# Designing a minibinder for Vps25

The target is vacuolar protein-sorting-associated protein 25 (Vps25) from Schizosaccharomyces pombe.

Target sequence: MRVPSIYNFPPFFTRQLNDNTWHSQKAAWQMWILLWCRENRQTSITINPELLESSLLHNSTIHRTLPLSVFREIVEDMVKQNLAEWTEKRNPKDVFWVYWRSISEWGNMILKWLSDMGREGSICTFYELQEQYKEVDCLDEVLLHKVLELLMKKGNIELMKGSSGKYSGFKVLKA

Starting binder, 73 residues: MTIIEEIQILVNEARREYRADPGKQGEIAEKLKNKIIALLKSFGFTDEQIKEITIYSFFNKDGTIFFWVDIPN

The site on the target combines a hydrophobic patch (Ile6, Phe9, Pro10, Pro11, Phe12), a mostly polar stretch from Thr14 to Gln25 that includes the nonpolar Leu17, and Arg64 in a separate loop. No experiments stand behind these structures or binding outcomes; all are predictions.

Replacements are always in the binder. Each variant is made from and compared with the working design, the best so far.

## 1. I4D+D70M

Problem: Binder Ile4, in helix 1, grazes target Arg15, Leu17 and Asp19. Binder Asp70, in strand 2, rests on target Pro10 and Pro11 and forms a salt bridge with Arg64. Is I4D+D70M bad news for binding?

Solution: Yes, predicted binding is worse. Met70 lies against the same target residues but cannot pair with the arginine's charge, a plausible cost despite new helix contacts with target Asn18 and Asp19.

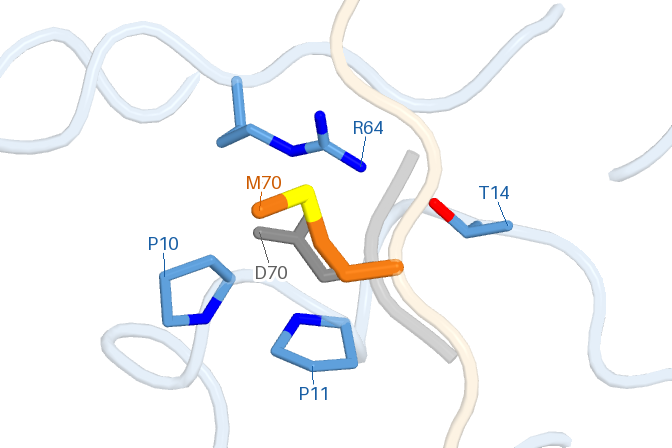
D70M beside target Pro10, Pro11 and Arg64, with the old side chain gray, the new one orange and the target blue. Throughout, dashed lines are the polar contacts of just the one model drawn; a bond that most other predictions lack is treated as absent in the text.

## 2. W68Q+N73Q

Problem: Binder Trp68, in strand 2, touches target Ile6, Phe9, Pro11, Phe12, Gln16, Thr21 and Gln25. The binder's terminal Asn73 hydrogen-bonds to the backbone of target Thr65. Does W68Q+N73Q reduce affinity?

Solution: Yes, predicted affinity falls sharply, and the binder cannot be placed reliably. Glutamine probably cannot stand in for tryptophan's broad ring system.

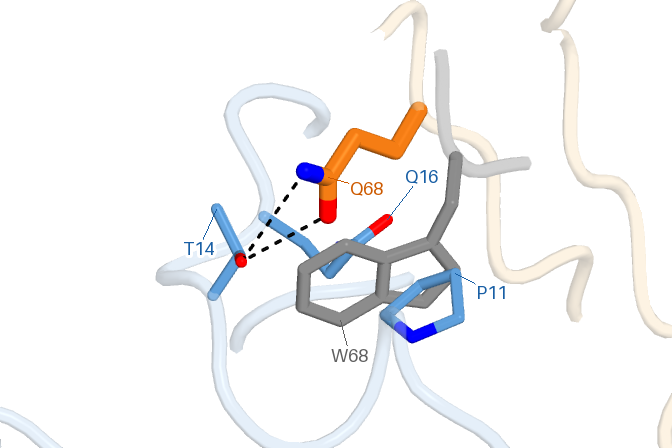
W68Q near target Pro11, Thr14 and Gln16, with the old binder laid onto the new pose.

## 3. Y56I+D70M

Problem: Binder Tyr56, in strand 1, leans on target Phe9 and Pro11, while Asp70 pairs with target Arg64. Does Y56I+D70M damage binding?

Solution: It does; modelled binding suffers greatly, leaving no dependable pose. Giving up both an aromatic ring and a salt bridge may be responsible.

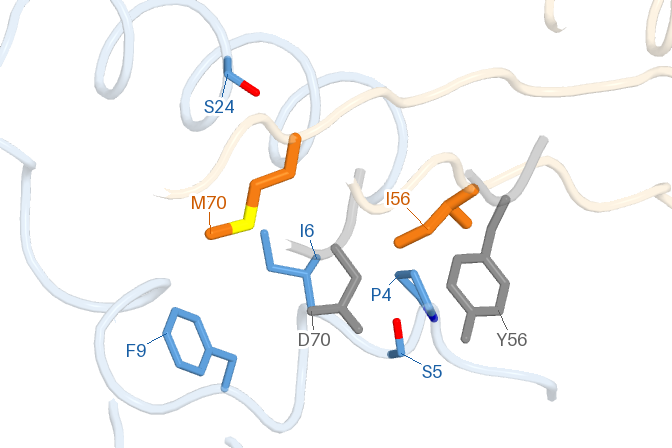
Y56I+D70M with target Ile6, Phe9 and Ser24, the old binder overlaid on the new pose.

## 4. I7L+F67N

Problem: Binder Ile7, in helix 1, contacts target Leu17 and Asn18. Binder Phe67, in strand 2, touches target Asn18 and makes a backbone hydrogen bond to Thr21. Is I7L+F67N likely to be harmful?

Solution: Yes, it is predicted to be harmful, and the pose is uncertain. A polar asparagine may pack poorly where phenylalanine sits, though Leu7 could contribute.

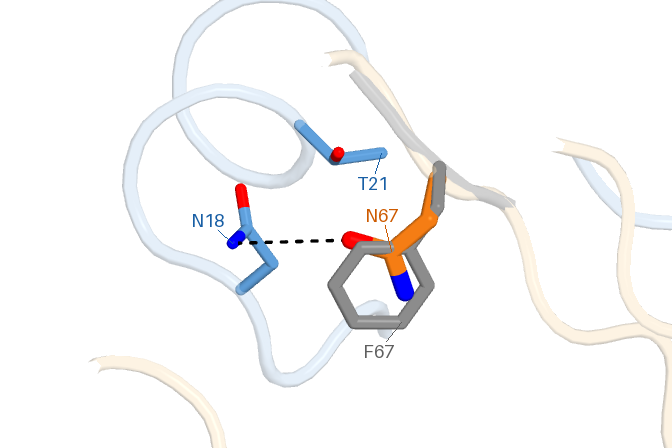
F67N beside target Asn18 and Thr21.

## 5. F66K+V69I

Problem: In binder strand 2, Phe66 lies against target Asn20 and Thr21, and the Val69 backbone hydrogen-bonds to target Gln16. May I ask whether F66K+V69I is bad news?

Solution: No, the prediction is good news, and this becomes the working design. Lys66 still touches target Asn20 and hydrogen-bonds to Ser24, while Ile69 keeps the backbone bond and reaches target Leu17. Lysine plausibly suits this polar surface, but either replacement could supply the gain.

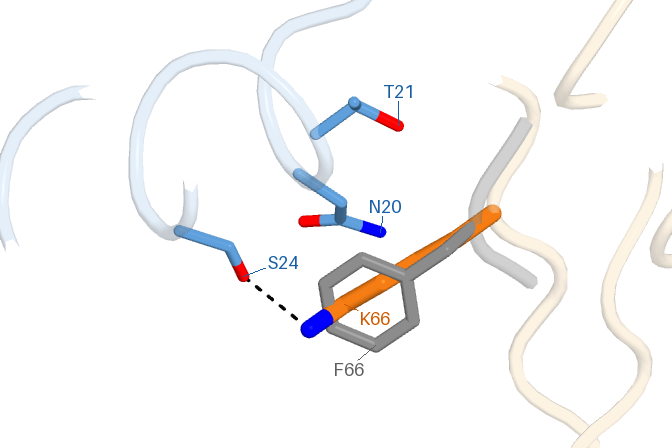
F66K beside target Asn20, Thr21 and Ser24.

## 6. Q8S+I69N

Problem: Binder Gln8, in helix 1, brushes target Asn18 and Asp19, and Ile69 engages target Gln16 and Leu17. Does Q8S+I69N reduce affinity?

Solution: Yes, computed affinity drops steeply, with no trustworthy placement. Asparagine is probably a poor neighbor for the target's leucine, and it favors strands less than isoleucine does.

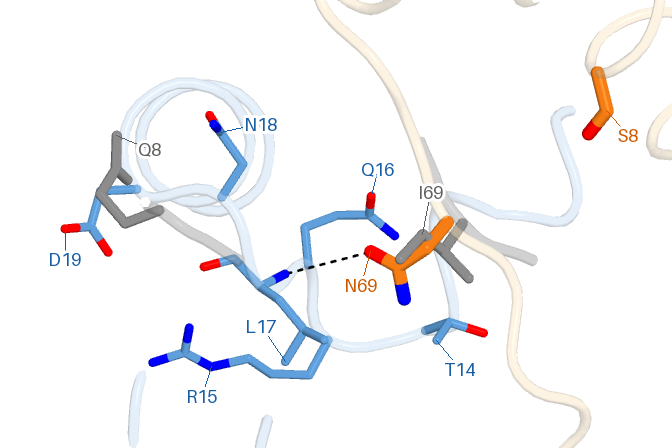
Q8S+I69N along target residues Thr14 to Asp19.

## 7. I7V+I69F

Problem: Binder Ile7 and Ile69 both touch target Leu17, and Ile7 also meets target Asn18. Does I7V+I69F damage binding?

Solution: It does; predicted binding suffers. Both positions keep their contacts, but binder Lys66, Phe67 and Trp68 lose packing against target Asn20, Asn18 and Phe12, respectively. The bulky Phe69 may shift the strand, even though binder Ile65 gains a backbone bond to target Asn20.

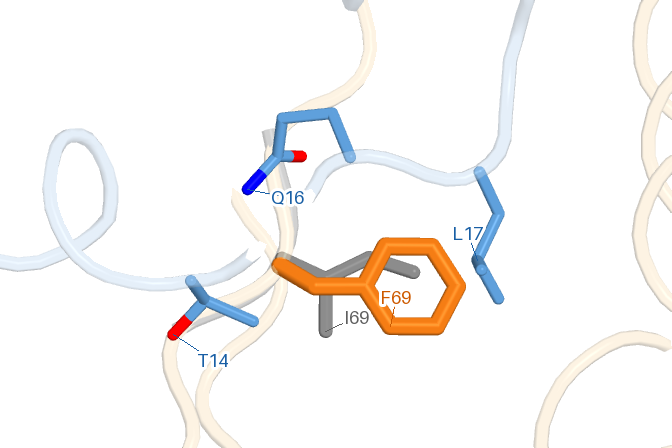
I69F beside target Thr14, Gln16 and Leu17.

## 8. W68L+N73S

Problem: Binder Trp68 spans the hydrophobic patch, and Asn73 bonds to the backbone of target Thr65. Is W68L+N73S likely to be harmful?

Solution: Yes, it is expected to be very harmful, and no reliable pose emerges. Leucine is nonpolar too, which suggests that position 68 also needs size and shape.

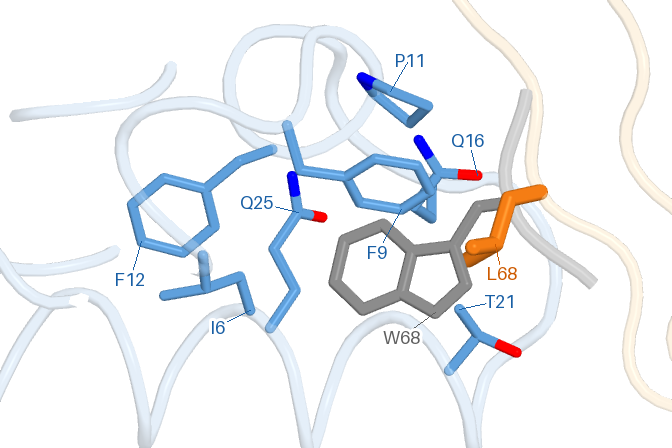
W68L among target Ile6, Phe9, Pro11, Phe12 and Gln25.

## 9. F67L+I69V

Problem: Binder Phe67 touches target Asn18, and Ile69 touches target Leu17. Is F67L+I69V, which restores the starting valine, bad news?

Solution: No, predicted binding improves, and both replacements enter the working design. Those two side-chain contacts disappear, while the backbone bonds to target Thr21 and Gln16 remain. The contacts do not explain the gain.

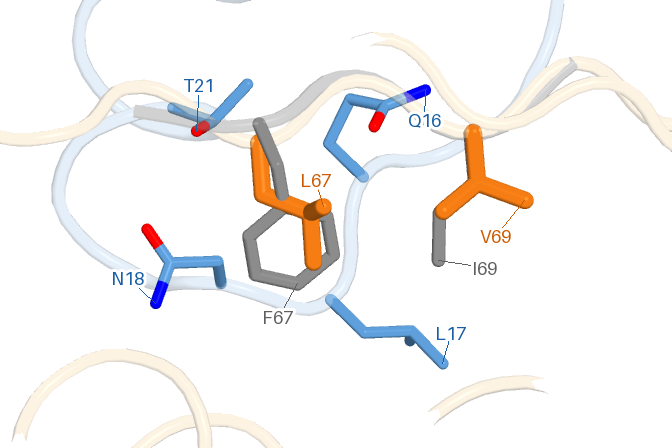
F67L+I69V beside target Gln16, Leu17, Asn18 and Thr21.

## 10. I4Y+I7A

Problem: Binder Ile4 now rests on target Leu17, and Ile7 on target Leu17 and Asn18. Does I4Y+I7A reduce affinity?

Solution: No, predicted affinity increases, and both replacements are carried forward. Tyr4 lies against target Arg15 and Leu17, while Ala7 touches only Leu17. Binder Val11 meets target Asn18, and binder Gln8 moves its hydrogen bond from Asn18 to the backbone of target Asp19. Pairing a larger side chain with a smaller one may let the helix settle better on this loop.

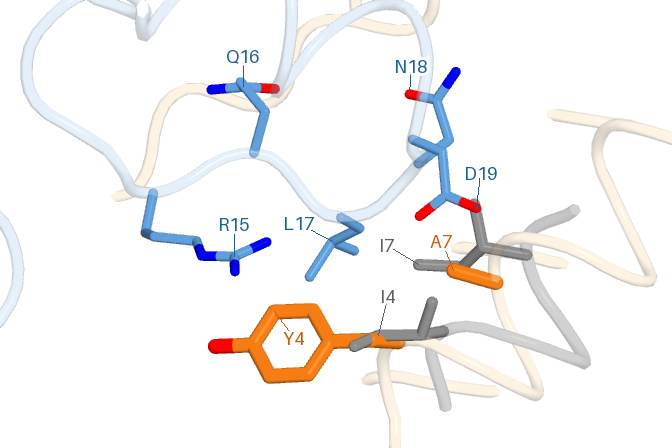
I4Y+I7A along target residues Arg15 to Asp19.

## 11. K66E+W68Y

Problem: Binder Lys66 touches target Asn20 and bonds to Ser24, while binder Trp68 covers the hydrophobic patch. Does K66E+W68Y damage binding?

Solution: It does; computed binding suffers. Glu66 loses the hydrogen bond, Tyr68 misses target Ile6 and Gln25, and binder Tyr56 and Phe58 lose target Phe9. The smaller ring seems to do only part of tryptophan's job, and the charge reversal may add to the cost.

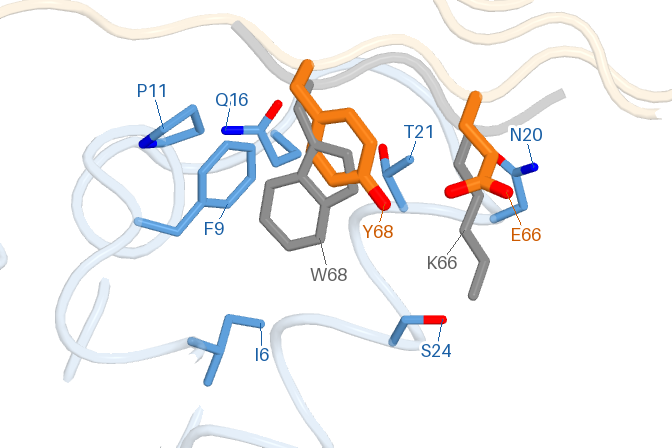
K66E+W68Y with target Ile6, Phe9, Pro11, Asn20 and Ser24.

## 12. W68S+D70L

Problem: Binder Trp68 and Asp70 both touch target Pro11, and Asp70 pairs with target Arg64. Is W68S+D70L likely to be harmful?

Solution: Yes, the predicted harm is large, and the binder's position is unresolved. Removing both the large ring and the negative charge probably leaves the strand poorly anchored.

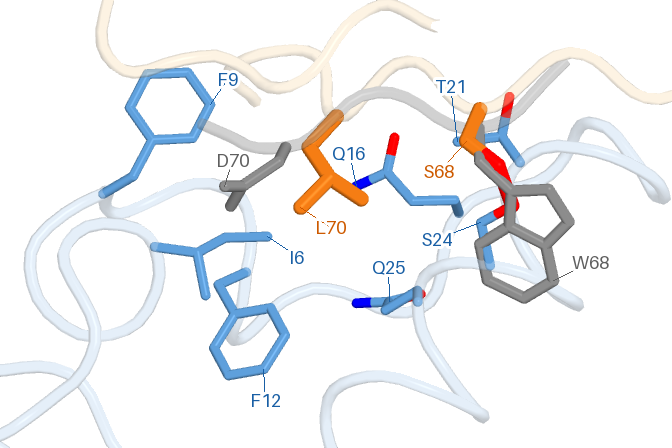
W68S+D70L near target Phe9, Phe12 and Gln25, with the old binder superposed on the new pose.

## 13. I3F+K66T

Problem: Binder Ile3, in helix 1, contacts target Leu17, and Lys66 engages target Asn20 and Ser24. May I ask whether I3F+K66T is bad news?

Solution: Yes, predicted binding is far worse. Phe3 stays on target Leu17, but Thr66 trades lysine's partners for target Thr21. Despite added packing on target Gln16 and Leu17, binder Phe58 leaves target Phe9, and Ile65 loses its backbone bond to target Asn20. Either the shorter threonine or the bulkier phenylalanine may reseat the binder.

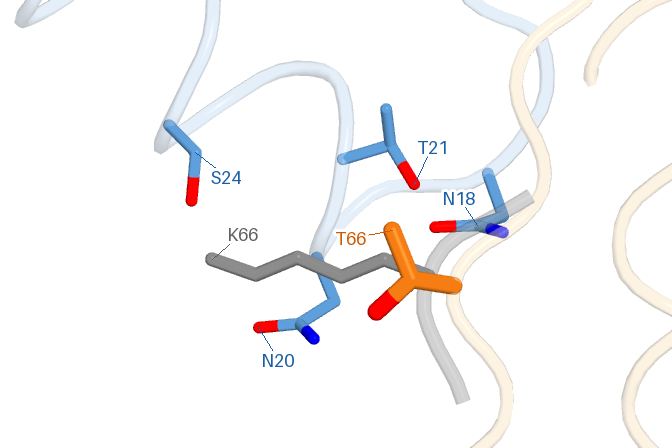
K66T beside target Asn20, Thr21 and Ser24.

## 14. Y56F+D70Y

Problem: Binder Tyr56 rests on target Phe9 and Pro11, and Asp70 forms the salt bridge with target Arg64. Does Y56F+D70Y reduce affinity?

Solution: Yes, modelled affinity decreases greatly, without a credible pose. Exchanging a small acid for a bulky ring seems the likelier cause, although the hydroxyl lost at position 56 may matter.

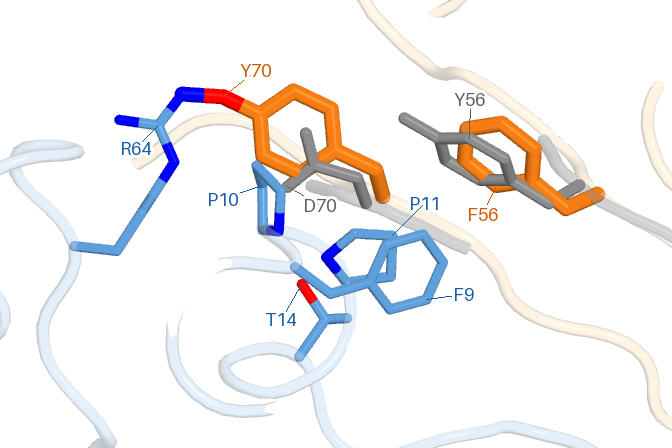
Y56F+D70Y with target Phe9, Pro10, Pro11 and Arg64.

## 15. G26K+V69L

Problem: Binder Gly26, in helix 2, makes no consistent contact with the target, and the Val69 backbone bonds to target Gln16. Is G26K+V69L likely to be harmful?

Solution: No, it is predicted to be about neutral, so the working design stands. Lys26 finds no lasting target partner, while Leu69 keeps the bond and reaches target Leu17. That extra contact apparently adds little.

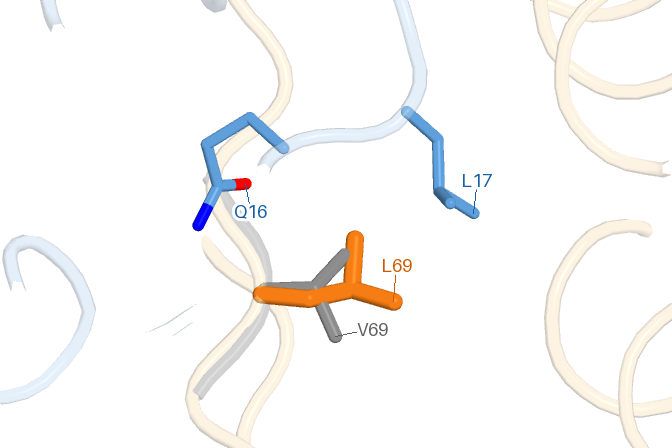
V69L beside target Gln16 and Leu17.

## What the target wants

The best design is variant 10, carrying I4Y+I7A+F66K+F67L. It is predicted to bind far better than the start, with a confidently modelled interface.

Final sequence: MTIYEEAQILVNEARREYRADPGKQGEIAEKLKNKIIALLKSFGFTDEQIKEITIYSFFNKDGTIKLWVDIPN

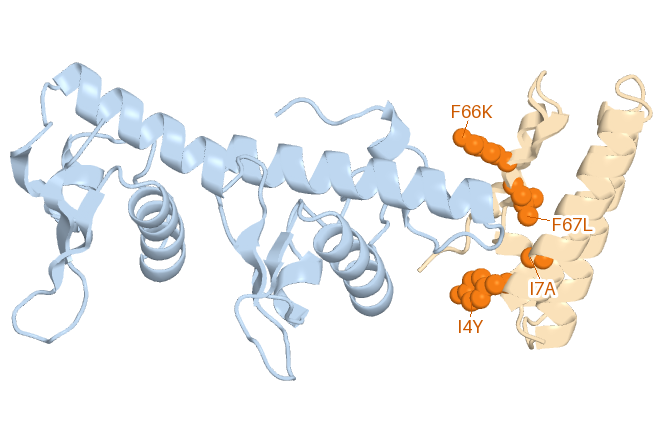
The whole final complex, with the target pale blue, the binder pale orange and side chains that differ from the start as orange spheres.

The predictions favor a binder whose backbone, at positions 65, 67, 69 and 71, hydrogen-bonds to target Asn20, Thr21, Gln16 and Thr14. Among binder side chains, they favor a large Trp68 on the hydrophobic patch, supported by aromatic Tyr56 and Phe58, an acidic Asp70 facing target Arg64, and a long, polar Lys66 reaching target Ser24. Modest aliphatic residues suit positions 67 and 69, and binder Tyr4 with a small Ala7 suits the loop around target Leu17.

The predictions disfavor shrinking binder Trp68, removing the charge at 70, putting glutamate or threonine at 66, asparagine at 67 or 69, or phenylalanine at 69. Because every variant pairs two replacements, these preferences for single positions remain inferences.